Researcher: The target is a lumazine-binding family protein from Lysobacter.

Target sequence: MLASALVLLLPWCGAAAQAQAAPSPEANKLVPTASAEDYAAVRKVLDRYIEAGRQGKSELMRTAFLPQATIHGLAPDGSLSGGPIRSLFDYIDSAPAAKQLQAQIVSIEIVGSVAQVRVESDHWNGARYSDLFQLLKVGGEWKILSKIYHTH

Starting minibinder sequence: MYRFLKEFSDEERERLTREYLKENRPGLSPEELDRLVKGVLFVLKFMPGPLENVPDSEEPLPNATEGEQWVRRVRLAAKPVFKYLYREYRRRQ

Predicted structure:
Amino acid sequence: MLASALVLLLPWCGAAAQAQAAPSPEANKLVPTASAEDYAAVRKVLDRYIEAGRQGKSELMRTAFLPQATIHGLAPDGSLSGGPIRSLFDYIDSAPAAKQLQAQIVSIEIVGSVAQVRVESDHWNGARYSDLFQLLKVGGEWKILSKIYHTH
Amino acid sequence: MYRFLKEFSDEERERLTREYLKENRPGLSPEELDRLVKGVLFVLKFMPGPLENVPDSEEPLPNATEGEQWVRRVRLAAKPVFKYLYREYRRRQ
């Protein structure tokens, strides 16, 4: 029986021009930095929010929010509008799927156990929103505590 | 203008809204009524754009998505509910 040897020849890599110095332990102690995993986790939380709107199914976003979460914005007369996040869940479930929703996570800022995220949404059933989210890392999981919005 | 809405609890606002829509939109199934109530409550609380600027036409918009048409219908329904709630607020003063 003839065995075919398939050998993938790795290209010989020349010596790297220079190796990057490993960060010192003292530098790591000076700045409490968010890890790549923290940014990815926060992004996934907001992706659940966006996908729930796109599909019209609040169950996709419910675990992204703390039970205490709120939503607020201003009414046209400048008065404060808002309250518990459940009103958003009820609305999402009452509306058709926003199949043309275009949402972009514009920024993610993380400081220790706190994060802020800006989302710009267009074509949300004909609406355009700017949202600021504030998150907490609770028990190792990022959760939304507050959404404030501007309706264009 | 919108400040008077805060004089109603969430539960009372929902009850009055449901009563109004049930009487003034006959022919809705219970499921359709519930969806409309939730939509109107959200519009009154969270999607404020000036309701007076919502056109009074129920004629279908060309090329509107299902969601765009639904939001339009909800905002149209919210106009008379807003007026009804304002009259109830004044009656209680």
């Amino acid at each position: 029986m003839l065995a075919s040897a398939l050998v993938l020849l790795l290209p010989w890599c020349g010596a790297a021009a220079q190796a990057q110095a490993a960060p010192s332990p003292e530098a790591n102690k000076l700045v409490p930095t968010a890890s790549a995993e923290d940014y990815a986790a926060v992004r996934k939380v907001l992706d659940r929010y966006i996908e729930a709107g796109r599909q019209g199914k609040s169950e996709l976003m419910r675990t992204a929010f703390l039970p205490q979460a709120t939503i607020h914005g201003l009414a046209p007369d400048g008065s404060l509008s808002g309250g518990p996040i459940r009103s958003l869940f009820d609305y999402i479930d009452s509306a058709p799927a926003a199949k043309q929703l275009q949402a972009q996570i514009v920024s993610i800022e993380i400081v220790g156990s706190v994060a802020q995220v800006r989302v710009e949404s267009d074509h949300w059933n004909g609406a355009r929103y700017s949202d600021l989210f504030q998150l907490l890392k609770v028990g190792g999981e990022w959760k939304i505590l507050s959404k404030i919005y501007h309706t264009h | 203008m919108y400040r008077f809405l805060k004089e109603f609890s969430d539960e009372e606002r929902e009850r009055l809204t449901r009563e109004y829509l049930k009487e003034n939109r006959p022919g809705l199934s219970p499921e359709e009524l519930d969806r409309l109530v939730k939509g109107v409550l959200f519009v009154l609380k969270f999607m404020p754009g000036p309701l007076e600027n919502v056109p009074d036409s129920e004629e279908p918009l060309p090329n509107a998505t299902e969601g765009e048409q639904w939001v339009r219908r909800v905002r149209l329904a919210a106009k008379p509910v807003f007026k009804y709630l304002y009259r109830e607020y004044r009656r209680r003063q």

Modeller: Every structure and outcome here comes from computation, not from measurement.

Researcher: The first trial is G39A+F46I+M47L+P80R. In binder helix 3, G39 grazes target Y91 and S94, while F46 packs against target I71, G82, S87 and Y149. Loop residue M47 rests on target Y91, and P80 in helix 4 has no stable contact. Does predicted affinity rise or fall?

Modeller: It rises greatly, and this becomes the parent sequence. A39 settles on target Y91, and L47 now lies against target Y129 and Y149. I46 trades packing on target Y149 for G83 but keeps the backbone hydrogen bond to Y149. Binder K45 gains a backbone hydrogen bond with target G82, and R80 makes no lasting contact. Better-fitting nonpolar side chains may explain the gain, though no single replacement can be credited.

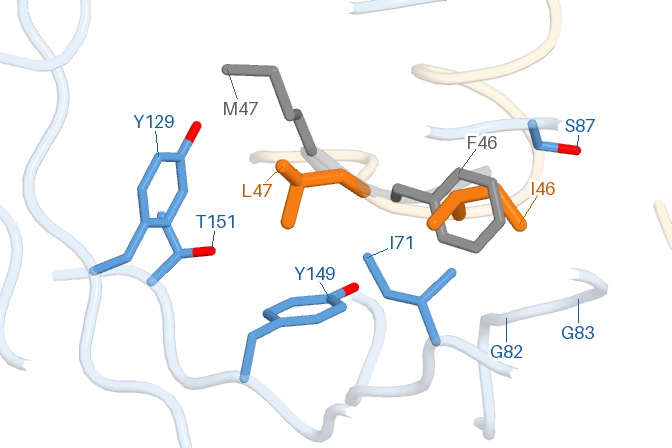
F46I and M47L near target I71, G82, Y129 and Y149, with old side chains gray, new ones orange and target residues blue. The close-ups each come from a single predicted structure, whose polar contacts are dashed; the discussion ignores those that don't recur across predictions.

Researcher: Binder P48, in the loop after helix 3, touches target A75. Does P48Y make the modelled association less stable?

Modeller: Yes, much less stable, so the parent sequence stays. Y48 reaches target A75, P76 and S81, but the backbone bond between binder K45 and target G82 disappears. Proline's compact, rigid ring may hold this loop in a shape that tyrosine cannot maintain.

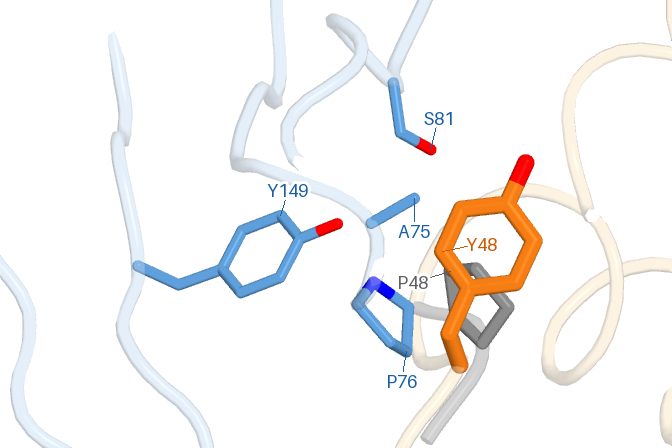
P48Y with target A75, P76, S81 and Y149.

Researcher: Next is R35K+F42Y+K45R+E68I. In helix 3, R35 hydrogen-bonds to the backbone of target S94, F42 lies on target S87, L88 and Y91, and K45 pairs with target G82. E68 in helix 4 meets target N125 and G126. Is predicted binding strength sacrificed?

Modeller: Yes, it falls, and the variant is dropped. Y42 and I68 keep the same partners, and R45 adds hydrogen bonds around target S81 and G82. The shorter K35 still touches target S94 but loses the hydrogen bond, which may be part of the cost.

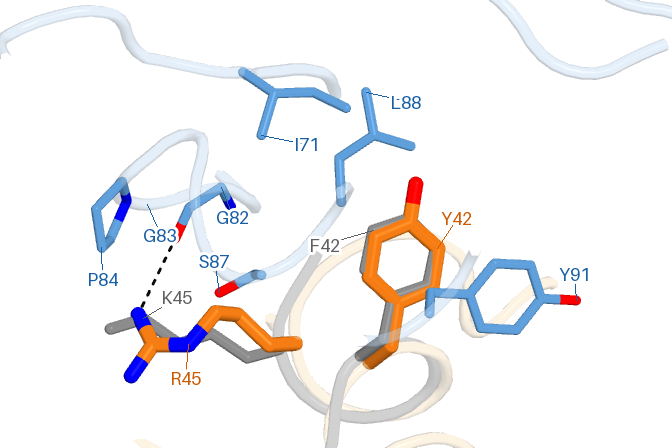
F42Y and K45R with target G82, S87, L88 and Y91.

Researcher: K6 in binder helix 1 hydrogen-bonds to the backbone of target L80. How does K6S fare in the predictions?

Modeller: About equally, and the parent sequence is retained. S6 has no lasting contact, while binder M1 picks up backbone hydrogen bonds along target S79 to S81. Either the lysine's bond matters little or the shifted N-terminus compensates.

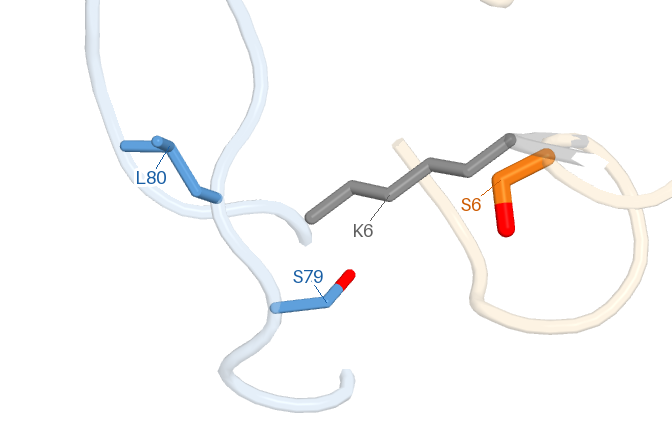
K6S with target S79 and L80.

Researcher: Binder K45 pairs backbone to backbone with target G82. Is K45P predicted to be favourable?

Modeller: No, it is strongly unfavourable and is not kept. P45 touches target S81, but the G82 bond is gone, and binder I46 loses target I71, G82 and G83. Proline lacks an amide hydrogen and restricts the backbone, so it probably distorts the end of helix 3.

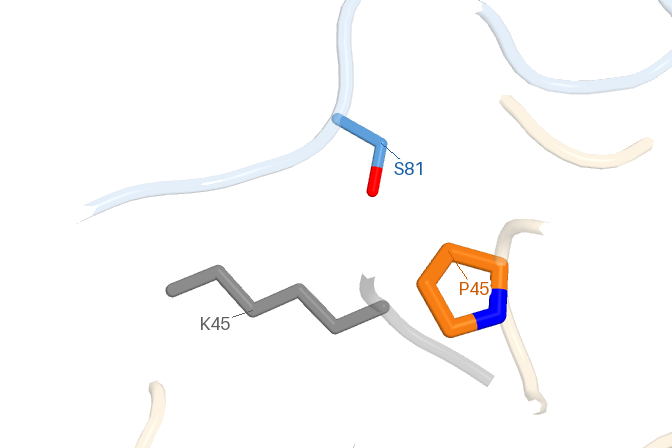
K45P beside target S81, with the old binder laid onto the new pose.

Researcher: W70 in binder helix 4 covers target S94, A95 and P96. Does W70L gain or lose predicted affinity?

Modeller: It loses a great deal, so tryptophan stays. L70 reaches only target P96, and binder R35 loses its hydrogen bond to target S94. The broad indole ring appears to span a surface that leucine is too small to cover.

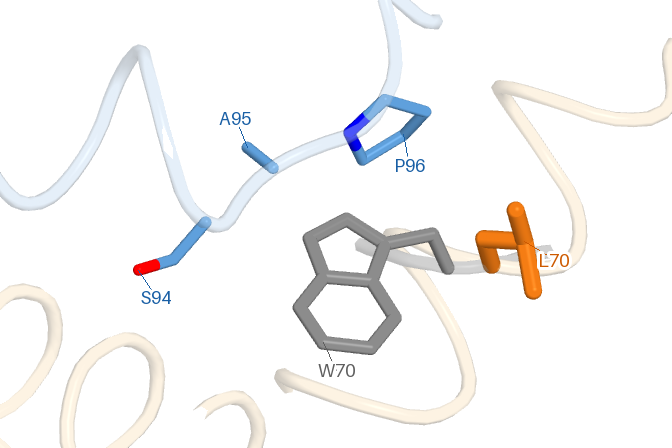
W70L with target S94, A95 and P96.

Researcher: In the binder, K45 bonds to target G82, L47 lies on target Y129 and Y149, and E68 meets target N125 and G126. Does K45R+L47A+E68D destabilize the modelled complex?

Modeller: Yes, severely, and the parent sequence stands. R45 preserves the backbone pairing and D68 hydrogen-bonds to the backbone of target G126, but A47 only brushes target Y149. Lost hydrophobic packing against the tyrosines is the likeliest cause, although L47A is not tested alone.

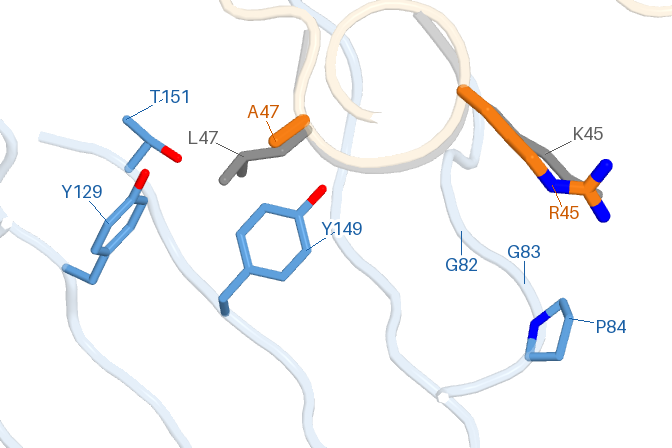
K45R and L47A with target G82, Y129 and Y149.

Researcher: Now take P48I+G67A+E68H. Binder P48 touches target A75; in helix 4, G67 skims target P96 and N125, and E68 rests on target N125 and G126. Does this cost predicted strength?

Modeller: Yes, heavily, and it is discarded. The variant has no reliable placement on the target, so its contacts cannot explain the result. The loss is consistent with P48 shaping the loop, but the other replacements could also be responsible.

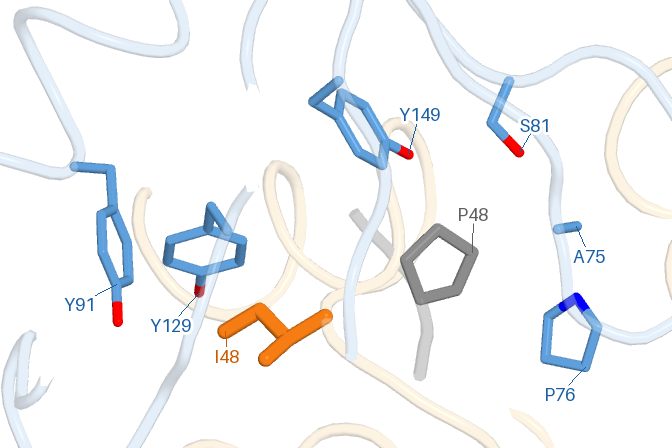
P48I near target A75, P76 and S81, with the variant laid onto the earlier design's pose.

Researcher: Binder K22 in helix 2 and L51 in the loop have no stable target contacts, while F42 lies on target S87, L88 and Y91. How does K22A+F42Y+L51I compare in the predictions?

Modeller: It fares better and becomes the parent sequence. Y42 keeps the same partners, A22 and I51 make no lasting contact, and binder W70 now also reaches target Y91. That extra aromatic packing may help, but F42Y also appears in the weaker third trial, and the source of the gain is unclear.

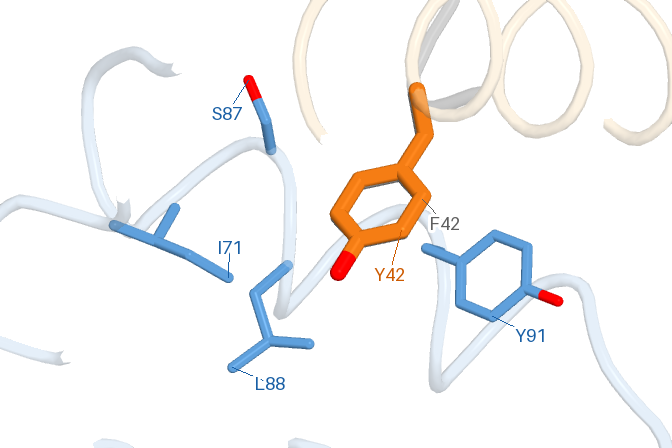
F42Y with target I71, S87, L88 and Y91.

Researcher: P50, in the same binder loop, sits against target P76. Is P50V a favourable change for modelled binding?

Modeller: Yes, and it is carried into the parent sequence. V50 itself only grazes target T151, but binder E52 takes over at target P76 and binder K45 packs against target G82. The benefit looks indirect: removing this proline may let the loop settle more comfortably.

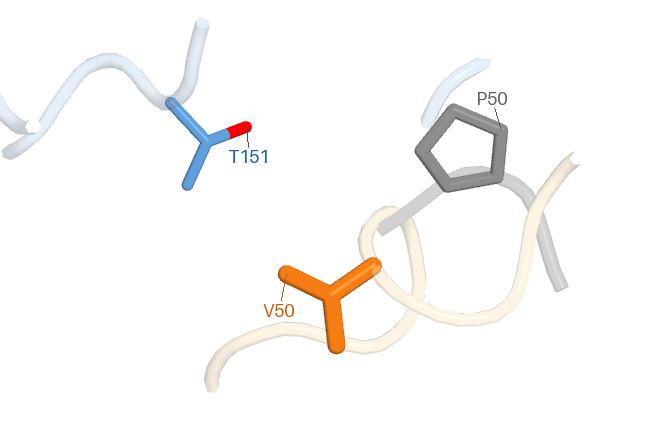
P50V beside target T151, with the old binder laid onto the new pose.

Researcher: Y2 in binder helix 1 lies along target A75, P76 and D77, with a backbone hydrogen bond to D77. Binder E66 and G67 both skim target P96, and G67 also N125. Does Y2F+E66I+G67A raise or lower predicted affinity?

Modeller: It lowers it sharply, so none is kept. F2 loses target A75 and the D77 bond, I66 makes no stable contact, and A67 presses on target P96 as binder E68 leaves target G126. Similar N-terminal losses are tolerated with K6S, so I suspect the helix 4 replacements, perhaps through crowding by the new methyl at 67.

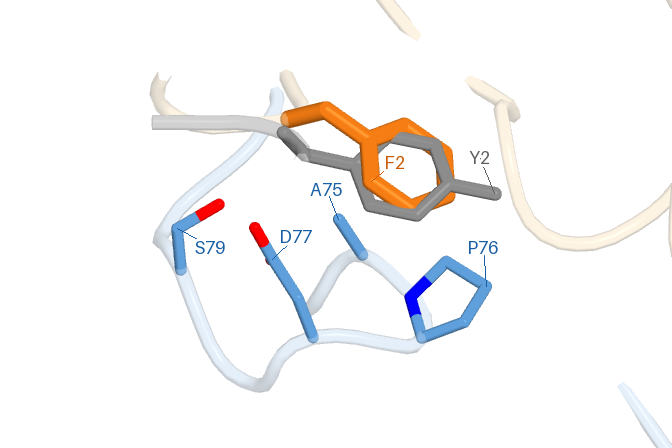
Y2F with target A75, P76, D77 and S79.

Researcher: Binder Y42 rests on target S87, L88 and Y91, L47 on target Y129 and Y149, and P48 now on target S81. Is the predicted association less stable with Y42W+L47F+P48F?

Modeller: Yes, far less, and the parent sequence is unchanged. W42 keeps its partners and adds a hydrogen bond to the backbone of target S87. However, F47 only brushes target Y149 and T151, and F48 has no lasting contact. These bulky rings seem to fit the loop's site poorly.

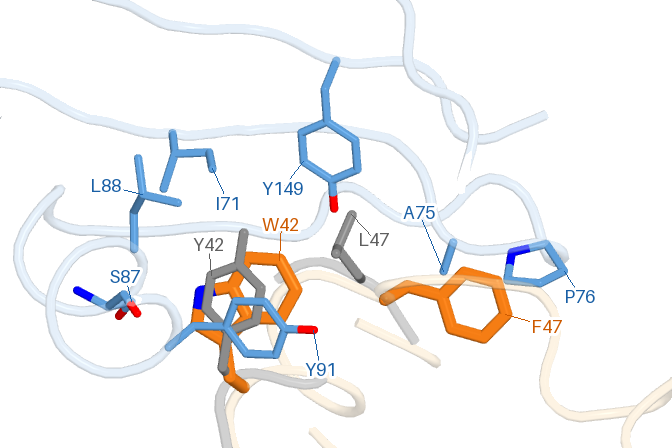
Y42W and L47F with target S87, L88, Y91 and Y149.

Researcher: Consider R3A+P48Y+T65K+E66K. Binder R3 touches target S79 and makes a backbone hydrogen bond to target D77, and P48 meets target S81. Binder T65 and E66 lightly touch target Q100 and P96, respectively. Is modelled strength given up?

Modeller: Yes, a lot, and the variant is set aside. No dependable binding arrangement emerges. P48Y alone is already very costly in an earlier parent sequence, so it could account for this.

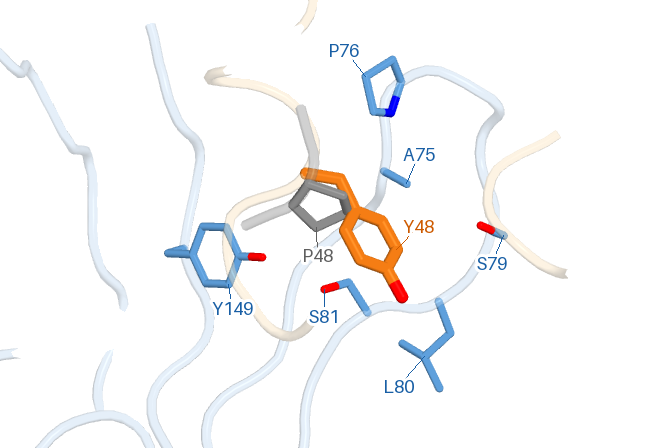
P48Y with target A75, P76, S81 and Y149.

Researcher: How does Y2R+G49V+E68T+V71I fare computationally? Binder Y2 covers target A75 to D77, loop residue G49 skims target P76, E68 meets target N125 and G126, and V71 in helix 4 grazes target Y91 and N125.

Modeller: Much worse, so it goes no further. V49 packs against target P76 and T151, and I71 stays in light contact, but R2 and T68 barely reach their patches. Binder R3 and K6 also lose their hold on target S79 and L80. Loosening at both edges of the interface probably outweighs the new packing.

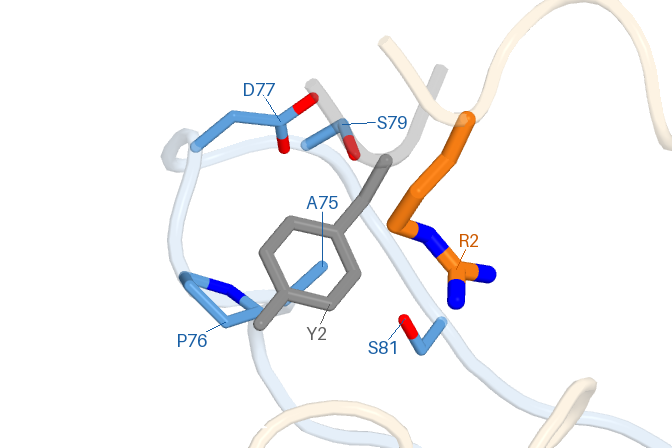
Y2R with target A75, P76, D77 and S81.

Researcher: Binder M1 touches target D77, R3 engages target D77 and S79, and E68 lies on target N125 and G126. Do the predictions favour M1H+R3H+E68Y?

Modeller: No, they strongly disfavour it, and the parent sequence remains. Y68 keeps the same partners, but both histidines make only glancing contact. A weaker N-terminal grip may contribute, as may losing arginine's positive charge near target D77.

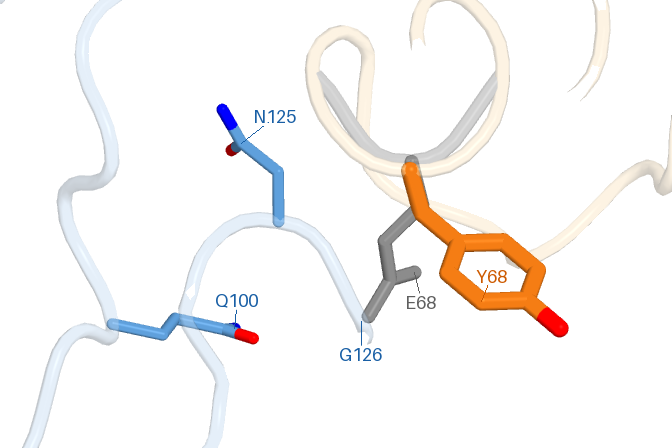
E68Y with target Q100, N125 and G126.

Researcher: Binder K45 pairs with target G82, I46 packs against target I71, G82 and S87, and G49 skims target P76. Is expected affinity gained or lost with K45R+I46V+G49L?

Modeller: It is lost, though less dramatically, and the variant is not adopted. R45 keeps its contacts, and L49 reaches target P76 and T151. V46 holds target I71 and Y149 but lets go of G82 and S87. Valine may underfill that site, or the loop may need glycine's flexibility at 49.

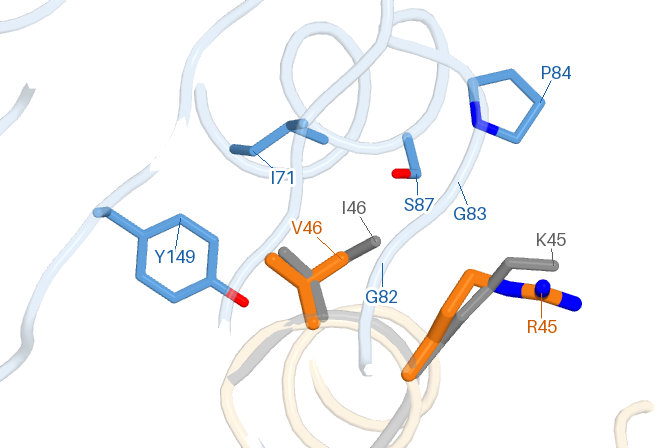
I46V and K45R with target I71, G82, S87 and Y149.

Researcher: Binder K6 bonds to target L80, L41 in helix 3 has no stable contact, Y42 lies on target S87, L88 and Y91, and L47 on target Y129 and Y149. Does K6R+L41T+Y42F+L47P make the computed association less stable?

Modeller: Yes, greatly, and it is dropped. The binder cannot be placed with confidence. Since F42 serves in earlier parent sequences and position 6 tolerates serine, I suspect L47P, which would constrain the backbone and remove the leucine's packing, though L41T could also disturb the fold.

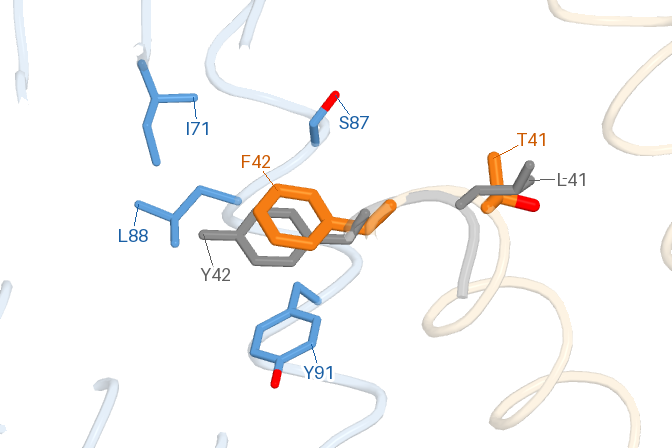
Y42F and L41T with target I71, S87, L88 and Y91.

Researcher: Which design is best overall?

Modeller: The one from the P50V trial, carrying K22A+G39A+F42Y+F46I+M47L+P50V+L51I+P80R. It is predicted to bind far better than the start, with a confidently modelled interface.

Final sequence: MYRFLKEFSDEERERLTREYLAENRPGLSPEELDRLVKAVLYVLKILPGVIENVPDSEEPLPNATEGEQWVRRVRLAAKRVFKYLYREYRRRQ

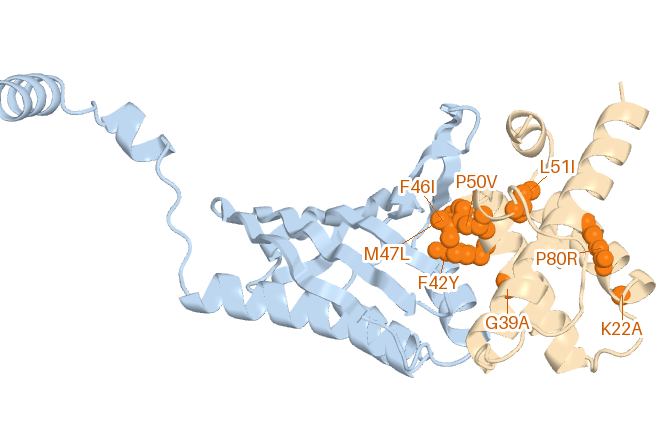
The whole final complex, with the target pale blue, the binder pale orange and side chains that differ from the start as orange spheres.

Researcher: What does this target want from a binder?

Modeller: The predictions favour a snug, largely nonpolar centre built on binder helix 3 and the following loop. That means small A39 against target Y91, phenylalanine or tyrosine at 42 over target S87, L88 and Y91, and medium aliphatic side chains at I46, on target I71, and L47, on target Y129 and Y149. Binder position 45 should keep its backbone pairing with target G82. The loop does best with proline at 48 and valine at 50, and W70 supplies a broad ring over target Y91 and S94 to P96.

At the edges, the favoured design keeps Y2 and R3 along target A75 to S79, R35 bonded to target S94, and E68 on target N125 and G126, though these are only ever changed in combinations. Binder K6 appears replaceable.

The clearest things to avoid are proline at binder position 45, tyrosine at 48 and shrinking W70 to leucine. Combined trials also caution against alanine, phenylalanine or proline at 47, other bulky residues at 48, and replacing the glycines at 49 and 67.